Substitutions in a nanobody against a Saccharospirillaceae acylphosphatase

The target was an acylphosphatase from Saccharospirillaceae, possibly one domain of a longer protein. The site lay along one helix and the neighbouring strands, where hydrophobic side chains sat among several acidic ones. All structures and binding effects described here were predicted by computation, and none was measured.

Target sequence: MLCMKAWVYGKVQGVGYRMYCRKRARELGVAGYAQNLPDGRVEVLMYGEEDALSAMIDSLHEGPRFSQVLGVDVERVSTGETPPQGFMTG

Starting nanobody (VHH) sequence: QVQLVESGGGLVQAGDSLTLSCAASGRTDSLLIVGWFRQHPGKEREFVASIKIYGGTTYYADSVKGRFTISRDDVKNMVYLQMNSLKPEDTAVYYCAALRSSINPANPDAFEYWGQGTQVTVSS

Computed backbone of the complex, before any changes:
């Protein structure tokens, strides 16, 4: 299991991006969250198997219809004491 | 702030094998793809091979499929290019390159970080 955080920028708020992330995460067995940031980015926490995270990151670069993803910055992170369960939107 | 250093280049005979290494240092946790490009004299850089850091998917130019193998050692932050059955037309400067996106694994214009290159010369 691997934990990663991503920051997605472009036209990514108000276009269904967080719900797209939730749907893809559920399909891939990825836990975490997708959260709009005040600066217009979407922050995505991802916890899962390495192959699932690779596929999730590919999905982040694509995004849903009407989004325009200009980039995705990723970082490996620790989960803390309790790994996330399920995938939440904020 | 990613630094890439290639090694393992040299002069070999046609049919020989050679292994190139790429050592990555700095903030490497943001990298998603590492690959190899080569530049023949008087030509633009062309794609050779690349690998996804997570999941390990590999990509190859048609001209090297079956002869070259890209691999990595996650613990050492090393990416290798095993080059078998070398031909004189493989003579080039080989560059390690890296990128923070997962969707442009073969486009040199998408790669953000580049090494200084290592010469591979294959004599007949």
């Amino acid at each position: 299991m691997l934990c990663m955080k991503a920051w997605v920028y472009g036209k990514v708020q108000g276009v269904g991006y967080r719900m797209y992330c939730r749907k893809r995460a559920r399909e891939l067995g990825v836990a975490g969250y997708a959260q709009n940031l005040p600066d217009g980015r979407v922050e995505v926490l991802m916890y899962g198997e390495e192959d699932a995270l690779s596929a999730m990151i590919d999905s982040l670069h694509e995004g849903p219809r009407f989004s325009q993803v200009l980039g995705v910055d990723v970082e490996r992170v620790s989960t803390g004491e309790t790994p996330p369960q399920g995938f939440m939107t904020g | 702030q990613v630094q890439l250093v290639e090694s393992g280049g040299g002069l070999v005979q046609a049919g020989d094998s050679l292994t190139l290494s790429c050592a990555a240092s700095g903030r490497t946790d943001s990298l998603l793809i590492v690959g190899w490009f080569r530049q023949h004299p008087g030509k633009e850089r062309e794609f050779v091979a690349s690998i996804k850091i997570y999941g390990g998917t590999t990509y190859y130019a048609d001209s090297v499929k079956g002869r070259f193998t890209i691999s990595r050692d996650d613990v050492k932050n090393m990416v290798y290019l095993q080059m078998n059955s070398l031909k004189p037309e493989d003579t080039a400067v080989y560059y390690c390159a890296a990128l923070r996106s997962s969707i442009n694994p073969a486009n040199p214009d998408a790669f953000e970080y580049w090494g200084q290159g290592t010469q591979v010369t294959v004599s007949s």

Residues are numbered sequentially along each chain, without an antibody numbering scheme. In the starting binder, Leu32 of CDR1 and Tyr54 of CDR2 covered hydrophobic parts of the site, while CDR3 gathered around target His61. Binder Arg27, Lys52, Arg72 and Arg100 formed salt bridges with target Glu75, Asp58, Glu50 and Asp73, respectively.

In round 1, with Y54N/S102Q in place, the binder was predicted to underperform the starting design. Binder Tyr54 had rested on target Leu2, Met4 and Glu50, with a backbone hydrogen bond to target Ser54, and binder Ser102 in CDR3 had hydrogen-bonded to target Asp58 and His61. The variant could not be placed reliably on the target. Either losing the ring or lengthening the serine could have been responsible, and neither substitution was kept.

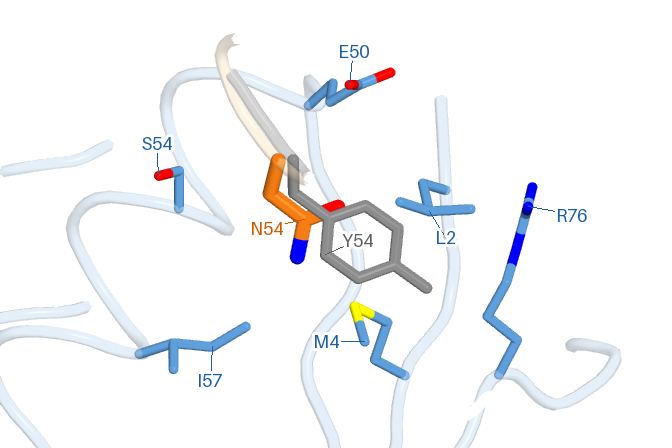
Y54N laid onto the earlier pose, with the old side chain in gray, the new one in orange, and target residues including Leu2, Met4, Glu50 and Ser54 in blue. Throughout, dashed lines are the polar contacts of just the one model drawn; the text goes by what most predictions agree on, which may be fewer bonds.

Round 2 compared the starting design with its I103R variant, and the better predicted binder was the variant. At this CDR3 position, isoleucine and arginine both lay against target His61. Elsewhere, the salt bridge from binder framework residue Arg72 to target Glu50 was lost. A positive charge may suit this acidic surface, but the contacts did not explain the gain. I103R was carried forward.

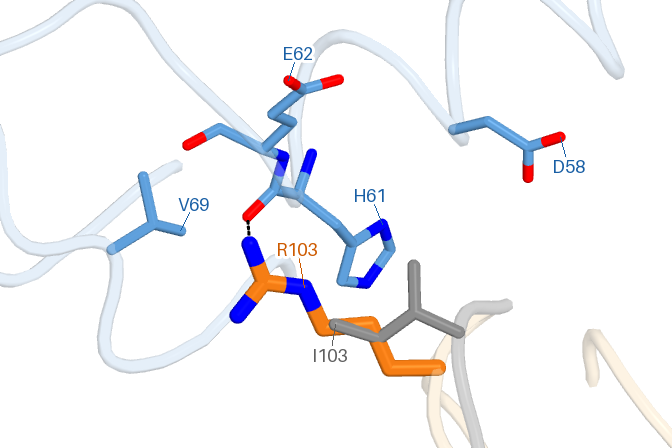
I103R beside target Asp58, His61, Glu62 and Val69.

Once R100M was made in round 3, the binder was expected to grip the target far more loosely than the best design so far. Binder Arg100 in CDR3 had by then only grazed target His61, Val72 and Asp73, yet methionine left no dependable pose. Such light contact did not account for the loss, although the charge may have helped near target Asp73, its partner in the starting design. Arg100 stayed.

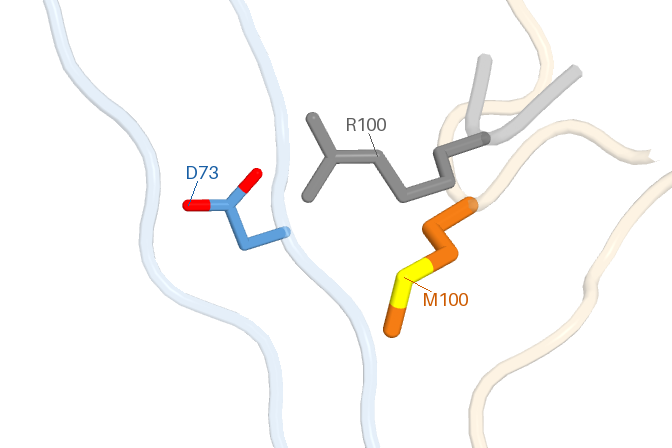
R100M beside target Asp73.

Round 4 introduced Y54F, and the result was a steep decline in predicted binding. Binder Tyr54 had packed against target Leu2, Met4, Glu50 and Arg76. Phenylalanine keeps the ring and lacks only the hydroxyl, but the variant's position on the target was uncertain. The hydroxyl may suit the charged rim of this patch, although no hydrogen bond was assigned to it. The substitution was dropped.

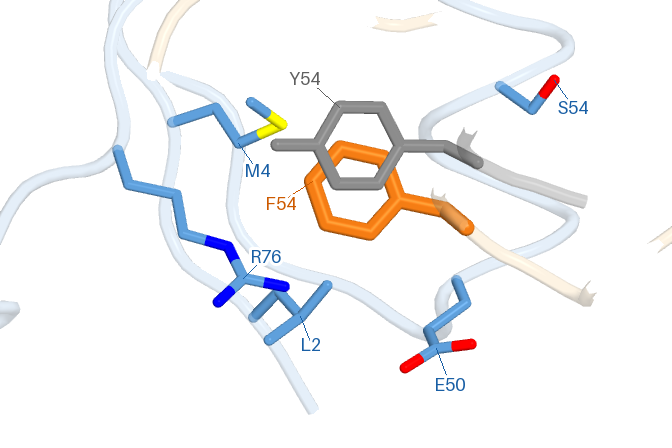
Y54F among target Leu2, Met4, Glu50, Ser54 and Arg76.

In round 5, L32N was predicted to destabilize the complex severely. Binder Leu32 had sat against target Ile57 and Val74, a hydrophobic pair spanning the helix and a strand. No convincing complex emerged with asparagine, probably because a polar amide gives up water there and finds little to bond with in return. Leu32 was retained.

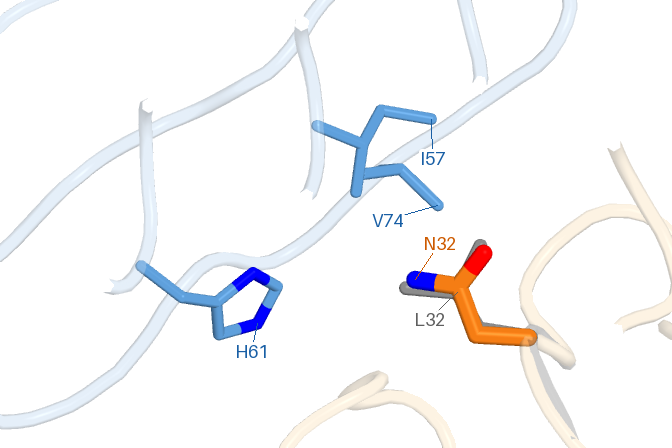
L32N laid onto the earlier pose, near target Ile57, His61 and Val74.

With R103I/D109N in place in round 6, the modelled binder fell short of the best design so far. Binder Arg103 had leaned on target His61, whereas the restored isoleucine made no lasting contact. Binder position 109, also in CDR3, had no steady partner on the target as aspartate or asparagine. The decline agreed with the preference for arginine in round 2, though this pair could not separate the two effects. Both were discarded.

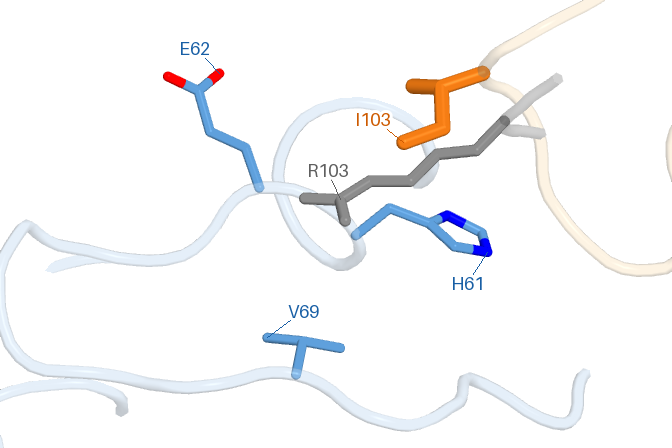
R103I beside target His61, Glu62 and Val69.

Round 7 set S30D against the best design so far, and the existing design was by far the better predicted binder. Binder Ser30 in CDR1 had only brushed target Val74, and the aspartate variant had no reliable pose. A plausible cause was the arrival of a negative charge beside a hydrophobic residue flanked by target Asp73 and Glu75. S30D was not kept.

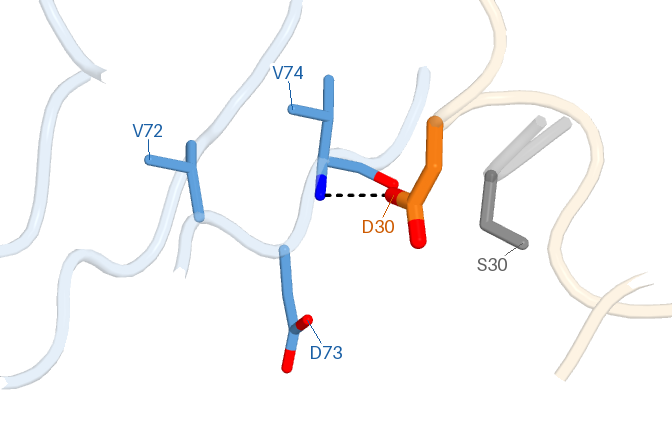
S30D beside target Val72, Asp73 and Val74.

Once V34M/S102R was made in round 8, the binder was expected to hold the target far more tightly than the best design so far. Binder Ser102 had hydrogen-bonded to target Asp58 and His61. Arginine reached further along the helix, forming a salt bridge with target Asp58, packing against Ile57 and His61, and hydrogen-bonding to both the side chain and backbone of Ser54. Its own backbone bond to target His61 survived, and binder Arg103 gained a hydrogen bond to the backbone of target Val69.

Arginine's long aliphatic stem and charged tip seemed well matched to this partly hydrophobic, partly acidic helix. Binder position 34 in CDR1 made no steady target contact before or after, but an indirect contribution from methionine could not be excluded. The substitutions were carried forward together.

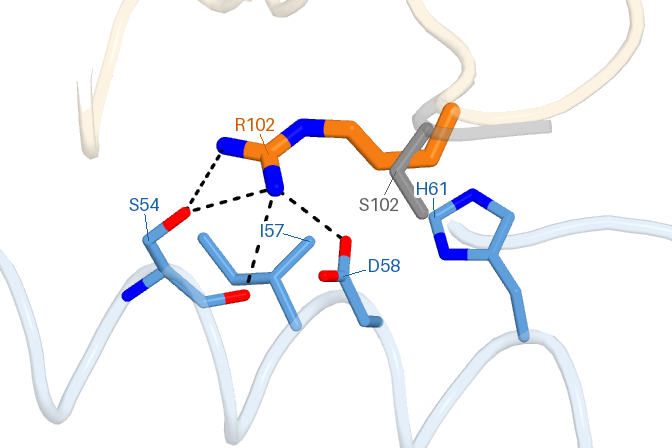
S102R beside target Ser54, Ile57, Asp58 and His61.

Introducing G55V in round 9 brought a large fall in computed binding. Binder Gly55 in CDR2 had hydrogen-bonded through its backbone to target Glu50, and the valine variant could not be positioned with confidence. Glycine allows close approach and unusual backbone angles, so a branched side chain may have crowded the helix or distorted the loop. Gly55 stayed.

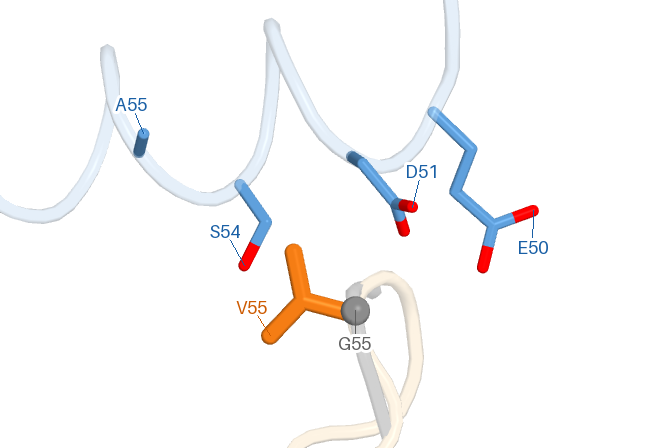
G55V laid onto the earlier pose, near target Glu50, Asp51, Ser54 and Ala55.

Round 10 tested Y54N alone, and the predicted outcome was a much less stable complex. Binder Tyr54 had covered target Leu2, Met4, Glu50 and Ser54, a surface that a short amide presumably could not span, and no trustworthy pose remained. Unlike round 1, this isolated the cost of replacing the tyrosine. Together with Y54F, it suggested that the whole side chain mattered, hydroxyl included. Tyr54 was retained.

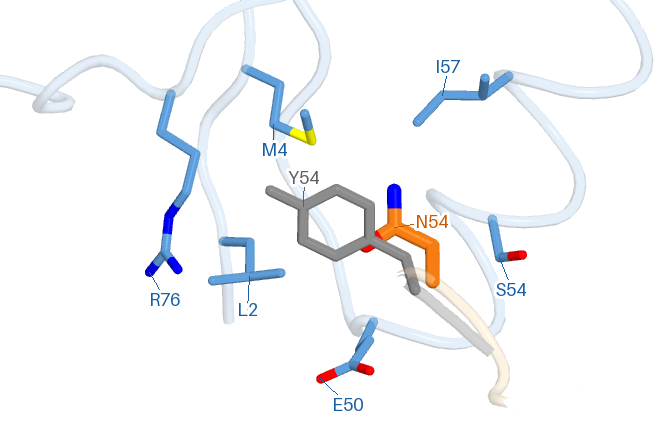
Y54N laid onto the earlier pose, among target Leu2, Met4, Glu50, Ser54, Ile57 and Arg76.

In round 11, with R103N in place, the binder was predicted to perform far below the best design so far. Binder Arg103 had hydrogen-bonded to the backbones of target His61 and Val69, while asparagine kept only the packing against His61. Neighbouring binder Arg102 also lost its bonds to target Ser54 and its contact with Ile57. A salt bridge from binder Arg100 to target Asp73 and a backbone bond from binder Ser101 to target Val72 appeared but did not compensate. The longer side chain may therefore have helped hold the loop in position, and Arg103 stayed.

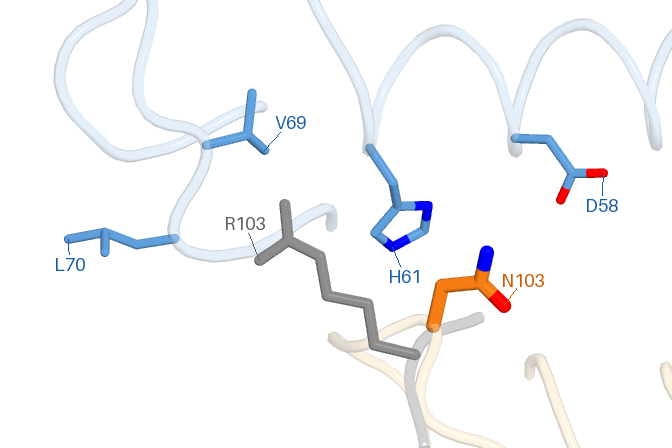
R103N beside target Asp58, His61, Val69 and Leu70.

Between the best design so far and the R102S/R103I variant of round 12, the prediction strongly favored the former. Binder Ser102 still hydrogen-bonded to target Asp58 and His61, but lacked arginine's salt bridge and its reach to target Ser54 and Ile57. Binder Ile103 made no persistent contact, and binder Tyr54 stopped packing against target Ser54. Met34 was still in the binder, so it evidently could not sustain the earlier gain without the arginines. The reversions were dropped.

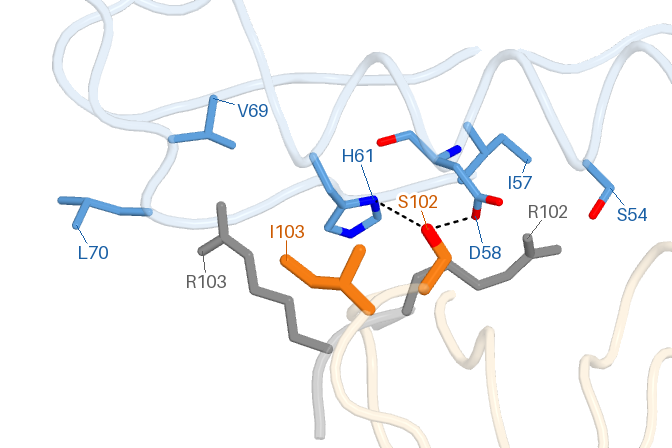
R102S/R103I with target Ser54, Ile57, Asp58, His61, Val69 and Leu70.

Once D29T/S101L was made in round 13, the expected grip on the target was much looser. Binder Asp29 in CDR1 had lain against target Arg76, and binder Ser101 in CDR3 had made only glancing contact with target His61. The variant had no well-defined placement. Threonine removed a charge near an arginine and leucine added bulk next to binder Arg102, but the loss could not be assigned to either. Neither was kept.

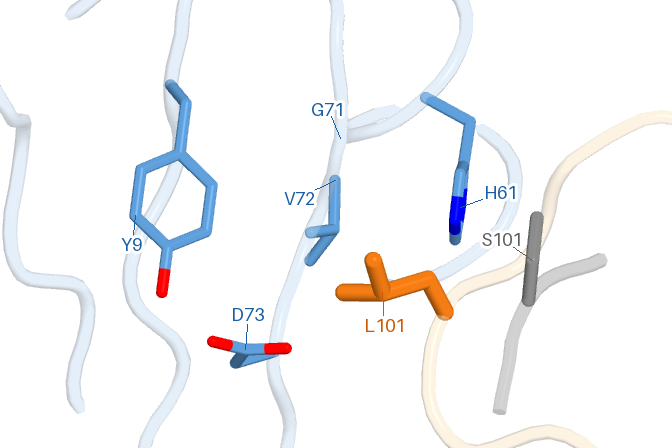
S101L near target Tyr9, His61, Gly71, Val72 and Asp73.

Round 14 introduced L32I, which gave a sharp drop in predicted binding. Binder Leu32 had again been in contact with target Ile57 and Val74, and its isomer yielded no reliable complex. Isoleucine is similarly hydrophobic but branches closer to the backbone. Taken with L32N, this suggested that the position depended on leucine's shape as well as its nonpolar character. Leu32 stayed.

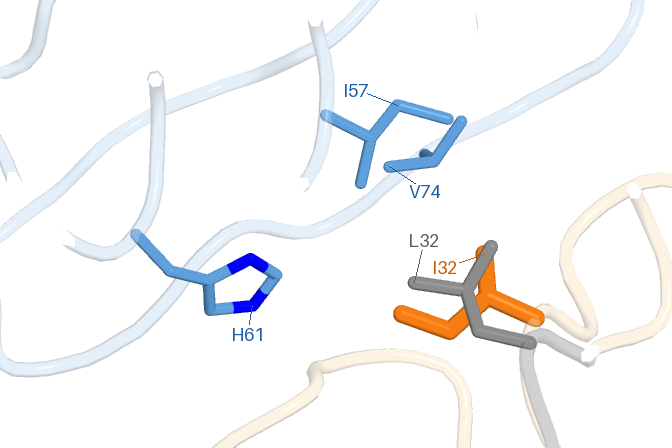
L32I beside target Ile57, His61 and Val74.

In round 15, the computed effect of R102L was to destabilize the complex greatly. Binder Arg102 had engaged target Ser54, Ile57, Asp58 and His61, and with leucine the pose became uncertain. Leucine could in principle supply hydrophobic contact, but its side chain offers neither a salt bridge nor hydrogen bonds. Since serine offered polarity without reach, the position seemed to benefit from having both. Arg102 was retained.

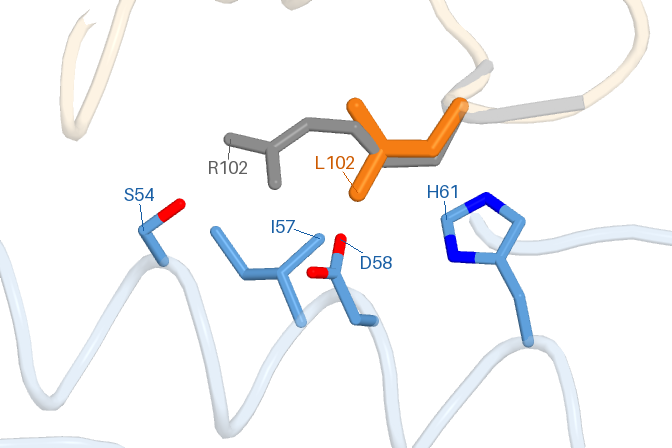
R102L laid onto the earlier pose, near target Ser54, Ile57, Asp58 and His61.

With S30T in place in round 16, the binder was predicted to outbind the best design so far. Threonine touched target Val74 only lightly, as serine had, and the differences appeared nearby in CDR1. Binder Arg27 regained its salt bridge with target Glu75. Binder Asp29 gained a hydrogen bond to the backbone of target Arg76, while also coming close to the like charge of target Glu75. The added methyl group may have settled the loop against the strand, without the charge that aspartate brought in round 7. S30T was carried forward.

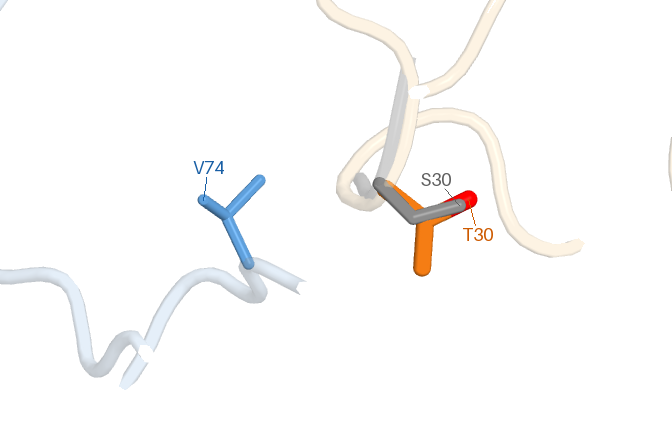
S30T beside target Val74.

Round 17 compared D109N with the best design so far, and neither was clearly the better predicted binder. Binder residue 109 made no consistent contact with the target in either form, which probably explained why removing its charge mattered so little. This also pointed to R103I as the likelier cause of the decline in round 6. Asp109 was left in place.

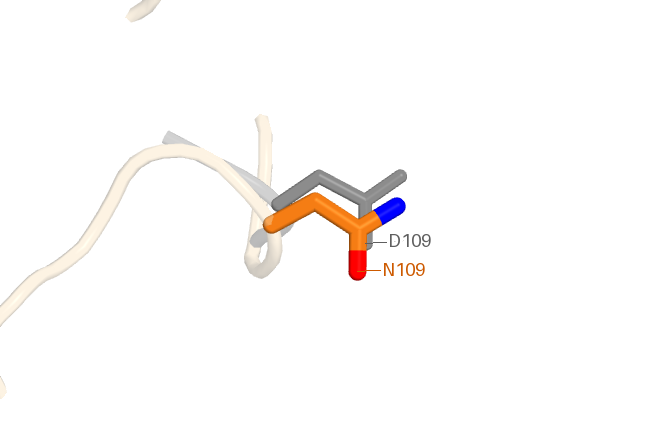
D109N, with no target residue close enough to be drawn.

Once D29S was made in round 18, the binder was expected to hold the target more loosely than the best design so far. Binder Asp29 had packed against target Glu75 and Arg76 and hydrogen-bonded to the latter's backbone. Serine removed the like-charge pairing, hydrogen-bonded to target Glu75 and made a backbone-to-backbone bond with Arg76. These contacts looked reasonable and did not readily explain the decline, though the lost packing or attraction to target Arg76 may have outweighed the relief. Asp29 stayed.

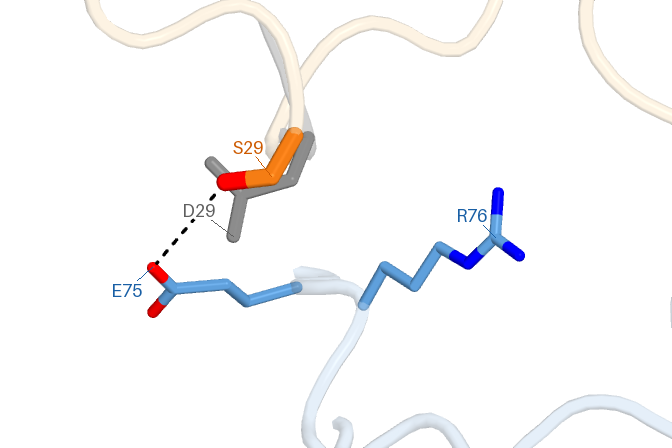
D29S beside target Glu75 and Arg76.

The best design overall was the one from round 16. It carried S30T/V34M/S102R/I103R, had a confidently modelled interface, and was predicted to bind far better than the starting nanobody.

Final sequence: QVQLVESGGGLVQAGDSLTLSCAASGRTDTLLIMGWFRQHPGKEREFVASIKIYGGTTYYADSVKGRFTISRDDVKNMVYLQMNSLKPEDTAVYYCAALRSRRNPANPDAFEYWGQGTQVTVSS

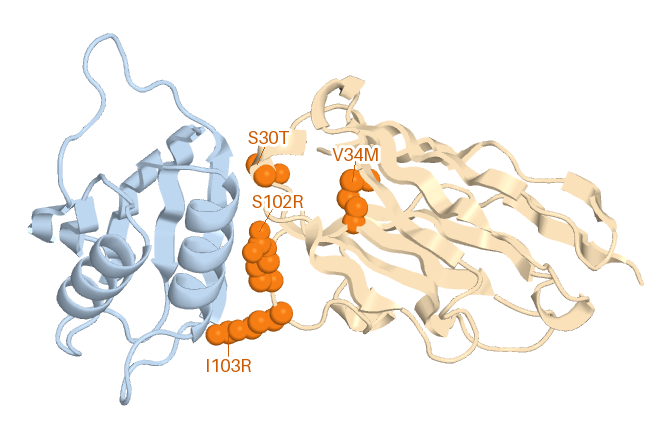
The whole final complex, with the target in pale blue, the binder in pale orange and the side chains that differ from the start as orange spheres.

The predictions favored a binder that met the target's helix with long, positively charged side chains in CDR3. Arginine at binder position 102 spanned target Ser54, Ile57, Asp58 and His61, and arginine at 103 reached the backbones of target His61 and Val69. They also favored closely fitted packing, with leucine at binder position 32 against target Ile57 and Val74, tyrosine at 54 over target Leu2 and Met4, and glycine at 55 beside target Glu50. Along the strand, the preferred binder residues were threonine at 30, aspartate at 29 and arginine at 100. Binder Arg27 and Lys52 supplied salt bridges to target Glu75 and Asp58 but were never varied, and binder Met34 was never tested alone.

The predictions argued against replacing the CDR3 arginines with neutral residues, placing a negative charge at binder position 30, or adding bulk at 55. They also disfavored even conservative exchanges at binder positions 32 and 54, where isoleucine and phenylalanine each brought a large loss in modelled binding.